Fitting a nanobody to a bacterial ferredoxin

The site on this bacterial ferredoxin poses a problem of mixed chemistry. A helix presents both greasy and charged side chains, while the neighbouring loops offer small residues, a tyrosine and exposed backbone. A binder has to cover the nonpolar surface without stranding polar groups away from water. All structures and binding effects described here are inferred by computation, not observed in experiments.

The target sequence is: MATHFVTLITPEGETRLECSEDLSILDTASAHGLALPAVCRGGACSACVAKQVAGEAPDQSEQSYLSDEEVEAGYVLLCVAYARGECSFETHKTAEYLEQLAAKEV

The starting nanobody, 118 residues long, is: QVQLQESGGGLVQAGGSLRLSCAGSGRFLEDFIPAWFRQAPGKEREFVSSIMSGGDIIVYRDSVKGRFTIARDNAANAVYLQMNSLKPEDTAVYYCAAVELFSSRFYWGQGTQVTVSS

Structure prediction before any mutation:
């Protein structure tokens, strides 16, 4: 079973998890008792948004909310993000995400 | 689409309180994510607070956490921002926003001025 270490930097502290490639990072966190924000759980809203700060880009091909530019900037929807290598994320980024989204609106 | 109307702004001394209201049209609370933003003179518009998932998820800008409280009222089709312990740096035009679900489109109210004097 392929697994990868994923580091989640939350407002309460840093947690390192061993994540299977077959389980989303959100679901892995829940299984380890770490409650992360989520609403739709299908990659269609910003509630579970995080920002990648290190490591291999996860597979989030199921997400449909983030623009290509936002994905390139490191935004990740953890509810449909699957680790493909060692990686690290800052969680609870909805406020930052919505602020940058509003700034792009004309 | 949705139309938004803010009210409740005004002049208040530091340490005081104000309650902002945002009344929305149509399916404001069902089809949109309500949010409050603010813009001080010469600065960019910044996020203040949002209430999502029927009230289950509430987000605040760090600088207002513990002082501001967002709430929704389904019967009035409205959201509120209770602002306590106001500081001069909270002075801004406060905007109600509706972020359309499953898209990146914003709808904005006209704004309401909040002025906090020392």
């Amino acid at each position: 079973m392929a697994t990868h270490f994923v580091t989640l930097i939350t407002p309460e502290g840093e947690t390192r998890l061993e994540c299977s490639e077959d389980l989303s990072i959100l679901d892995t966190a829940s299984a380890h008792g770490l409650a992360l924000p989520a609403v739709c759980r299908g990659g269609a809203c910003s509630a579970c948004v995080a920002k990648q700060v290190a490591g291999e880009a996860p597979d989030q091909s199921e997400q449909s909310y983030l623009s290509d530019e936002e994905v390139e900037a490191g935004y990740v929807l953890l509810c449909v993000a699957y680790a493909r290598g060692e990686c690290s994320f800052e969680t609870h980024k909805t406020a930052e995400y919505l602020e940058q989204l509003a700034a792009k609106e004309v | 689409q949705v139309q938004l109307q803010e009210s409740g702004g005004g002049l208040v001394q530091a340490g005081g309180s104000l309650r902002l209201s945002c009344a929305g049209s149509g399916r404001f609370l069902e089809d949109f994510i309500p949010a409050w933003f603010r813009q001080a003179p010469g600065k960019e518009r910044e996020f203040v607070s949002s209430i999502m998932s029927g009230g289950d998820i509430i987000v605040y800008r760090d600088s207002v956490k513990g002082r501001f409280t967002i709430a929704r009222d389904n019967a009035a089709n409205a959201v509120y921002l209770q602002m306590n312990s106001l500081k001069p740096e909270d002075t801004a035009v406060y905007y109600c926003a509706a972020v359309e679900l499953f898209s990146s489109r914003f709808y904005w109210g006209q704004g309401t001025q909040v002025t906090v004097s020392s």

Residues are numbered sequentially along each chain, not by an antibody scheme. In the starting model, the binder's framework lies against the target helix: F37 and W108 touch A102, F47 meets A95 and E99, and R61 forms a salt bridge with E99. The binder loops CDR2 and CDR3 supply the other contacts. Each round mutates the binder and compares the result with the baseline, the best design so far.

Round 1 combines M52D/S104T/F106Y. The binder's M52, in CDR2, rests on target T94. In CDR3, S104 touches target L101, and F106 lies against target L101, A102 and E105. Probably, these mutations leave the binder holding the target far less tightly, and the baseline stays. No reliable bound structure emerges. Added polarity at nonpolar contacts may be responsible, but this round cannot separate the three changes.

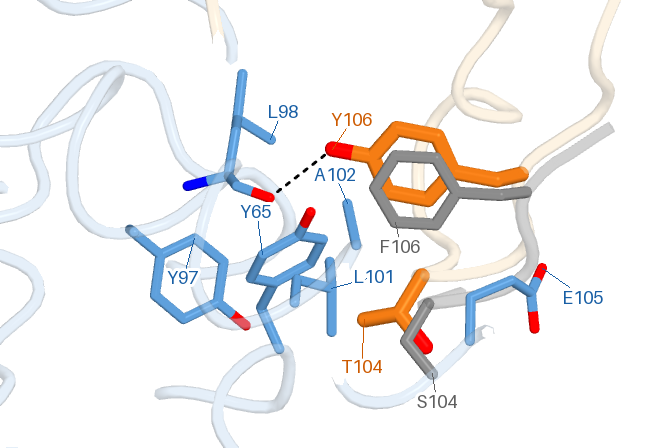
F106Y and S104T beside target Y65, Y97, L98, L101, A102 and E105, with old side chains in gray, new ones in orange and target residues in blue. Dashes in these pictures mark polar contacts in a single prediction; the text counts only contacts that most of the models share.

Round 2 tries S50N/S53F/S103E. In the binder's CDR2, S50 has no lasting contact and S53 grazes target V39, while S103 in CDR3 makes a backbone hydrogen bond with target Y65. The sequence containing these mutations is predicted to bind more loosely and is set aside. Its placement on the target is uncertain. All three serines grow larger, so crowding is possible, though no single mutation can be blamed.

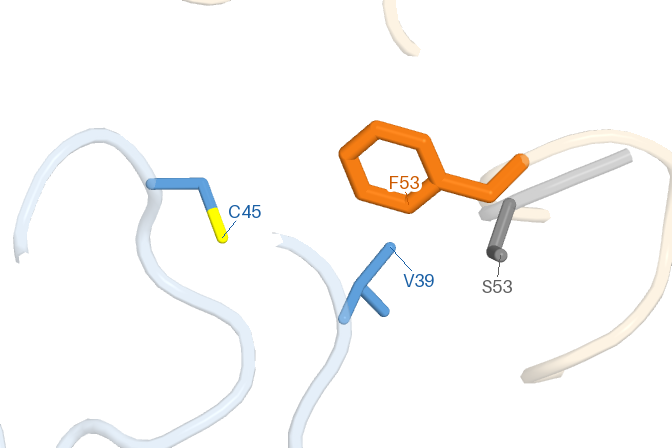
S53F beside target V39 and C45.

Round 3 makes S53A/F102V/F106W. The binder's S53 lies at the edge of target V39, F102 in CDR3 touches target A44, and F106 sits on the helix at L101, A102 and E105. If we introduce these mutations, we expect much looser binding, so the baseline is unchanged. The model gives no dependable arrangement to inspect. Tryptophan may be too bulky at 106, but the other changes could also matter.

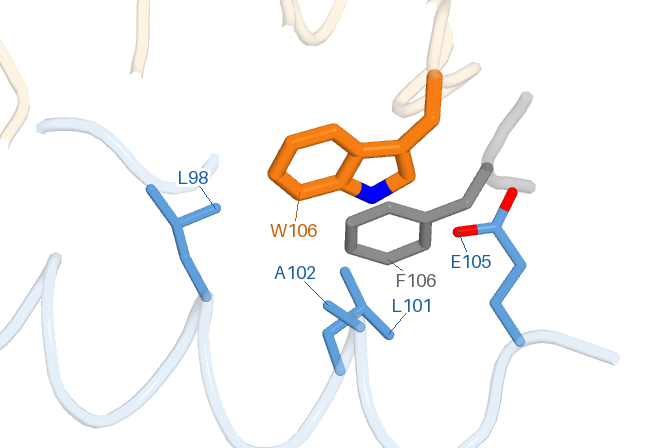
F106W beside target L98, L101, A102 and E105.

Round 4 tests F106Y alone, adding a hydroxyl to the ring that covers target L101, A102 and E105. With F106Y, the predicted hold on the target loosens greatly, and phenylalanine stays. Again the complex cannot be modelled with confidence. The hydroxyl may lack room or a hydrogen-bond partner against the helix. This mutation alone could account for the loss in round 1, although that does not clear its companions.

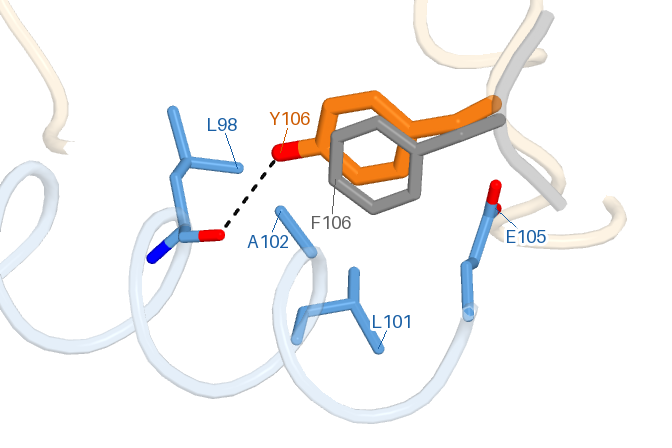
F106Y beside target L98, L101, A102 and E105.

Round 5 makes S103N, at the CDR3 residue that shares a backbone hydrogen bond with target Y65. The S103N variant shows essentially unchanged predicted binding and is not adopted. Asparagine only brushes Y65, and the hydrogen bond is no longer seen, which suggests that this bond is not a major anchor.

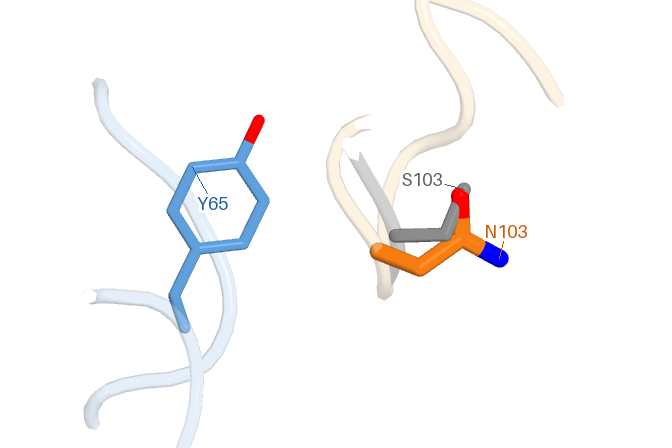
S103N beside target Y65.

Round 6 shortens a CDR2 side chain with I57V. The isoleucine makes only glancing contact with target A38 and V39. Probably, I57V leaves the binder holding the target about as tightly, so the baseline stands. Valine settles against V39 and the binder's V59 reaches target T94, while the bond between binder S103 and target Y65 disappears. These small shifts may offset one another.

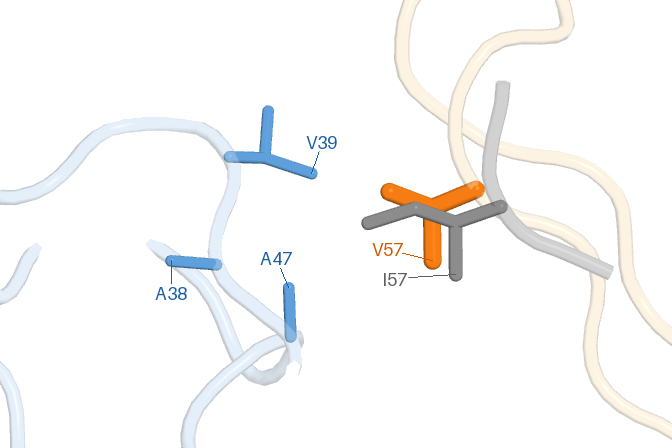
I57V beside target A38, V39 and A47.

Round 7 introduces S104R in CDR3, where the serine touches only target L101. The sequence containing S104R is predicted to bind more tightly and becomes the baseline. Arginine lies along target Y65 and L101, hydrogen-bonds to Y97 and the backbone of Y65, and forms a salt bridge with E70. Its length probably lets it cover nonpolar surface while reaching polar partners beyond serine's range. That appears to outweigh any repulsion from the target's nearby K104.

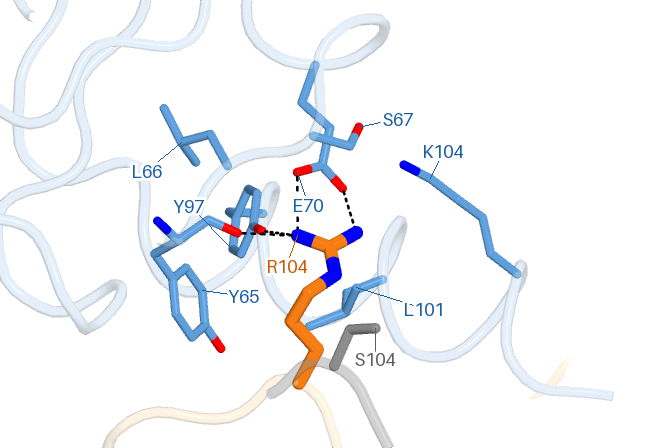
S104R among target Y65, L66, S67, E70, Y97, L101 and K104.

Round 8 makes M52W, replacing the CDR2 methionine that rests on target T94. If we introduce M52W, the models lead us to expect much tighter binding, and it joins S104R in the baseline. Tryptophan keeps the T94 contact and extends to target S46 and A47. Such small residues plausibly leave room for a broad, rigid ring to span the surface between loop and helix.

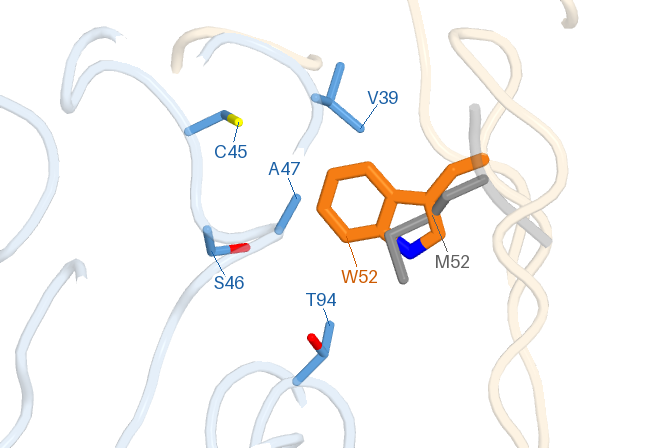
M52W beside target V39, C45, S46, A47 and T94.

Round 9 combines I57F/V99L/F102G. In the current baseline, the binder's I57 touches target P37. In CDR3, V99 skims target Y65 and L98, and F102 contacts A44. With these mutations, the predicted hold tightens, and all three are carried forward. F57 spreads over target P37, V39, A47 and T94, whereas L99 and G102 make only faint contacts. The binder's W52 trades target S46 for C45 and L98, its V59 gains T94, and its F37 loses L98. Fuller packing around CDR2 is a plausible explanation, but no mutation is isolated.

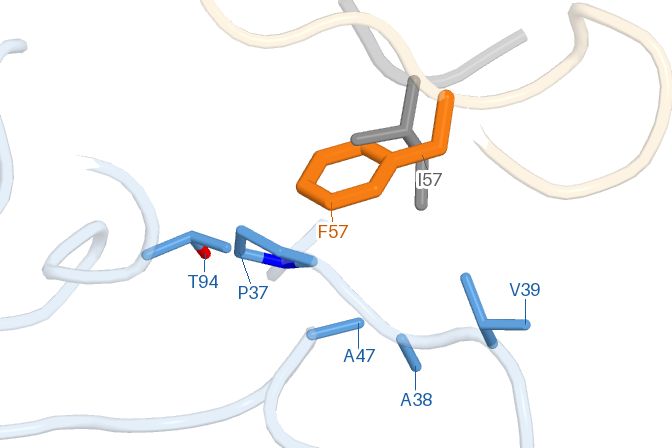
I57F beside target P37, A38, V39, A47 and T94.

Round 10 tries V59T/L99G/R104K. The binder's V59, in CDR2, touches target T94 and A95, and L99 brushes target Y65, L98 and L101. R104 makes its polar links to target Y65, E70 and Y97. This variant shows much poorer predicted binding and is dropped. Lysine preserves those links, but T59 loses T94, G99 has no stable contact, and binder W52 parts from target L98. Lost nonpolar packing therefore seems a likelier cause than the lysine, though the effects are not separated.

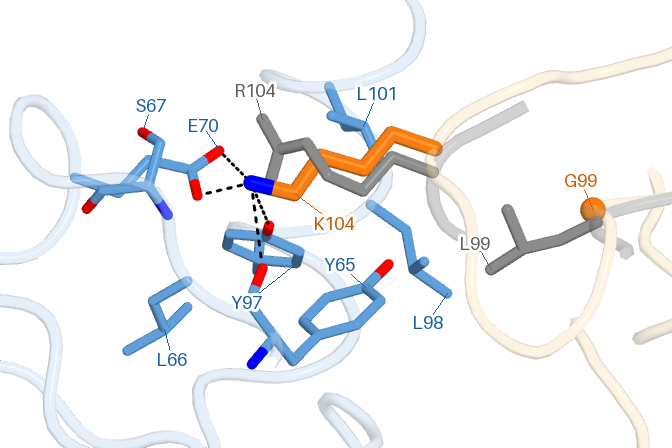
R104K and L99G beside target Y65, L66, S67, E70, Y97, L98 and L101.

Round 11 makes R104Q, removing the charge that pairs with target E70 and sits near target K104. Probably, R104Q leaves the binder holding the target just as tightly, and arginine is retained. Glutamine still lies against Y65 and L101, keeps the hydrogen bonds to Y97 and the Y65 backbone, and now hydrogen-bonds to E70. Reach and hydrogen bonding seem to matter more than charge here, perhaps because giving up the salt bridge also relieves repulsion.

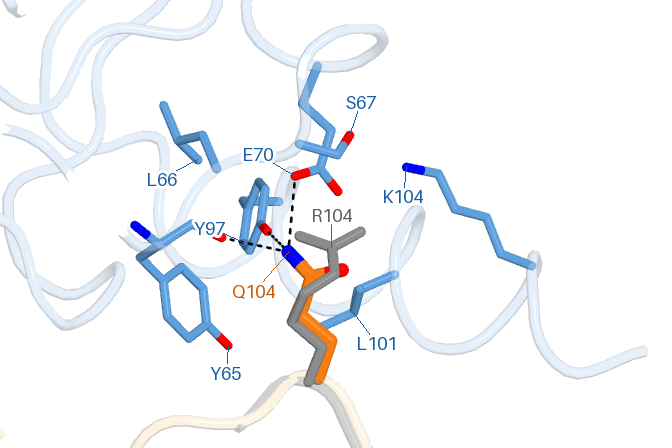
R104Q among target Y65, L66, S67, E70, Y97, L101 and K104.

Round 12 combines W52D/L101H/R104T. The binder's W52 covers target V39, C45, A47, T94 and L98, its own L101 in CDR3 has no persistent contact, and R104 bonds to target Y65, E70 and Y97. The sequence containing these mutations is predicted to bind more loosely, so the baseline remains. D52 only grazes V39, and H101 finds no partner. T104 still touches target Y65 and L101 but lacks the polar links. The losses at either 52 or 104 could contribute.

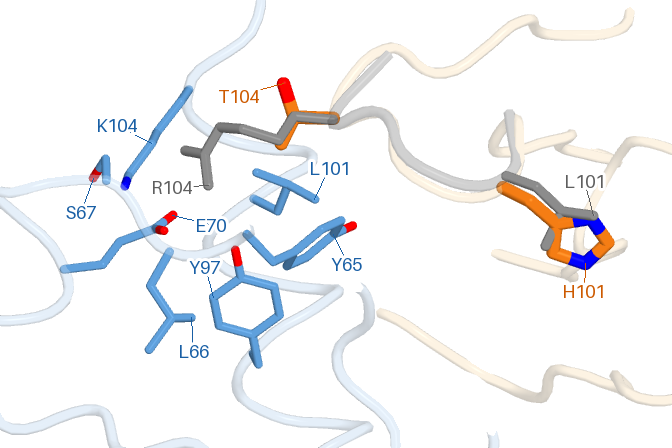
R104T and L101H beside target Y65, L66, S67, E70, Y97, L101 and K104.

Round 13 makes F57Y, on the CDR2 ring that covers target P37, V39, A47 and T94. If we introduce F57Y, we expect steady binding, and the baseline keeps phenylalanine. Tyrosine preserves the packing and adds a hydrogen bond to T94. That bond may merely repay the cost of taking a hydroxyl out of water. The same substitution thus fares very differently at binder positions 57 and 106.

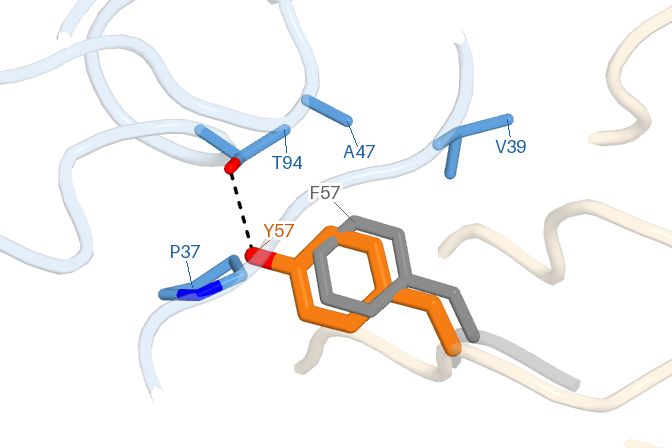
F57Y beside target P37, V39, A47 and T94.

Round 14 tests W52D alone, replacing the ring that spans target V39, C45, A47, T94 and L98. With W52D, the modelled hold loosens, and tryptophan stays. Aspartate keeps only a slight contact with V39, and binder S103 loses its backbone bond with target Y65. A short, charged side chain probably cannot fill this largely nonpolar space. The loss resembles that of round 12, so the cost of R104T there remains unclear.

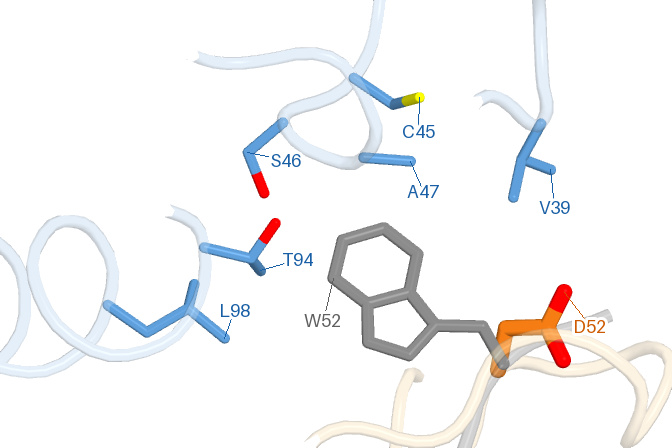
W52D beside target V39, C45, S46, A47, T94 and L98.

Round 15 enlarges a CDR2 residue with V59W. The valine sits against target T94 and A95. The V59W variant shows much poorer predicted binding and is not kept. Tryptophan reaches target P37 and H92 and retains T94, but leaves A95, while binder F57 loses its own contact with T94. Binder E46 also moves away from the like-charged target E99, evidently without making up the difference. The large ring probably disturbs a neighbour that already fits well.

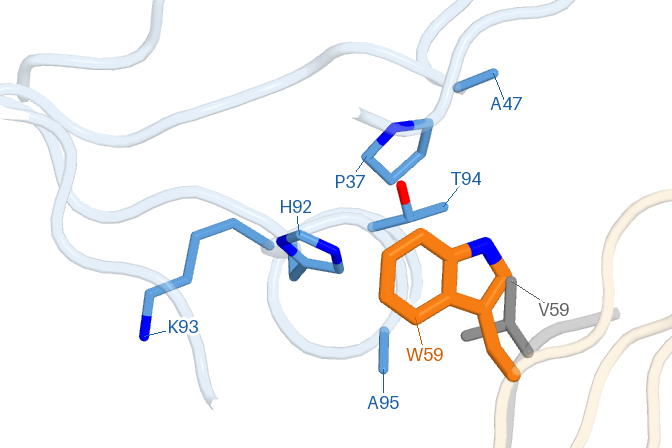
V59W beside target P37, A47, H92, K93, T94 and A95.

Round 16 makes F106G, removing the CDR3 ring that now rests on target L101 and A102. Probably, F106G leaves the binder holding the target far less tightly, and the baseline is retained. Glycine makes no lasting contact. The binder's L99 moves against target L98, while its W52 loses that residue. Together with F106Y, this suggests a snug nonpolar space that needs filling but has little tolerance for an added hydroxyl.

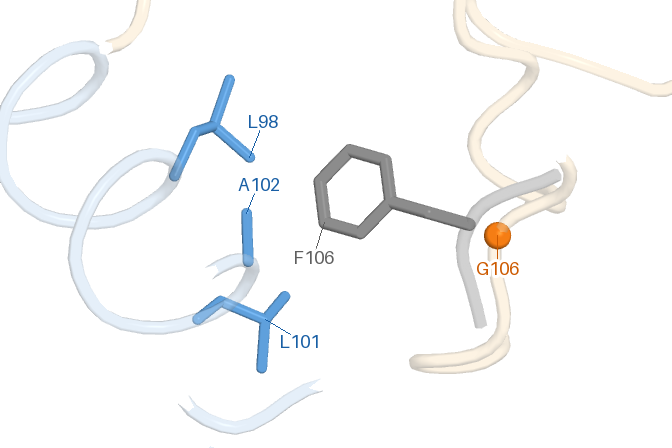
F106G beside target L98, L101 and A102.

Round 17 combines S50R/S103R/R104T. The binder's S50 lightly touches target L98, S103 has its backbone bond with target Y65, and R104 links to target Y65, E70 and Y97. The sequence containing these mutations is predicted to bind far more loosely and is discarded. No trustworthy complex is obtained, so contacts cannot explain the result. Crowding by the new arginines and the shorter reach at 104 are both possible causes.

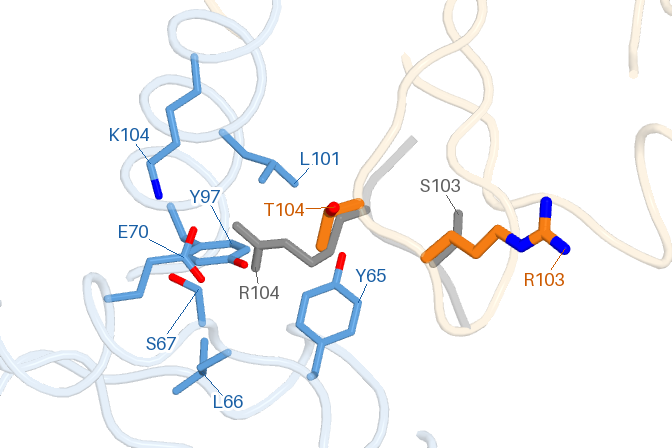
R104T and S103R beside target Y65, L66, S67, E70, Y97, L101 and K104.

The best design overall is the baseline from round 9, carrying M52W/I57F/V99L/F102G/S104R. It is predicted to bind far more tightly than the starting nanobody, and its interface is modelled with confidence.

Its sequence is: QVQLQESGGGLVQAGGSLRLSCAGSGRFLEDFIPAWFRQAPGKEREFVSSIWSGGDFIVYRDSVKGRFTIARDNAANAVYLQMNSLKPEDTAVYYCAALELGSRRFYWGQGTQVTVSS

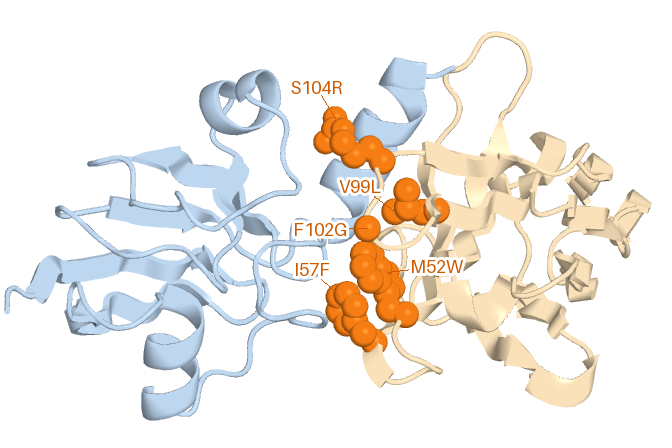
The whole final complex, with the target in pale blue, the binder in pale orange and the side chains that differ from the start as orange spheres.

The predictions favor a binder that places aromatic rings on the target's nonpolar patches. Binder position 52 suits tryptophan, bridging the target loop at V39, C45 and A47 to the helix at T94 and L98. Beside it, position 57 takes phenylalanine or tyrosine over target P37 and V39, and position 59 suits a compact valine against T94 and A95. Position 106 favors phenylalanine on target L101 and A102. Position 104 favors a long polar side chain, arginine or glutamine, that reaches target E70, Y97 and the Y65 backbone. The binder's F37, F47, R61 and W108 stay against the helix in the final model, although none is tested by mutation.

The same predictions argue against aspartate at binder position 52, tryptophan at 59, and tyrosine or glycine at 106. Enlarging S50 and thinning the packing at 59 and 99 also deserve caution, though that evidence comes only from combined mutations. On this target, the models reward side chains that fit the available space and reach their polar partners, while extra bulk or an extra hydrogen bond is not enough in itself.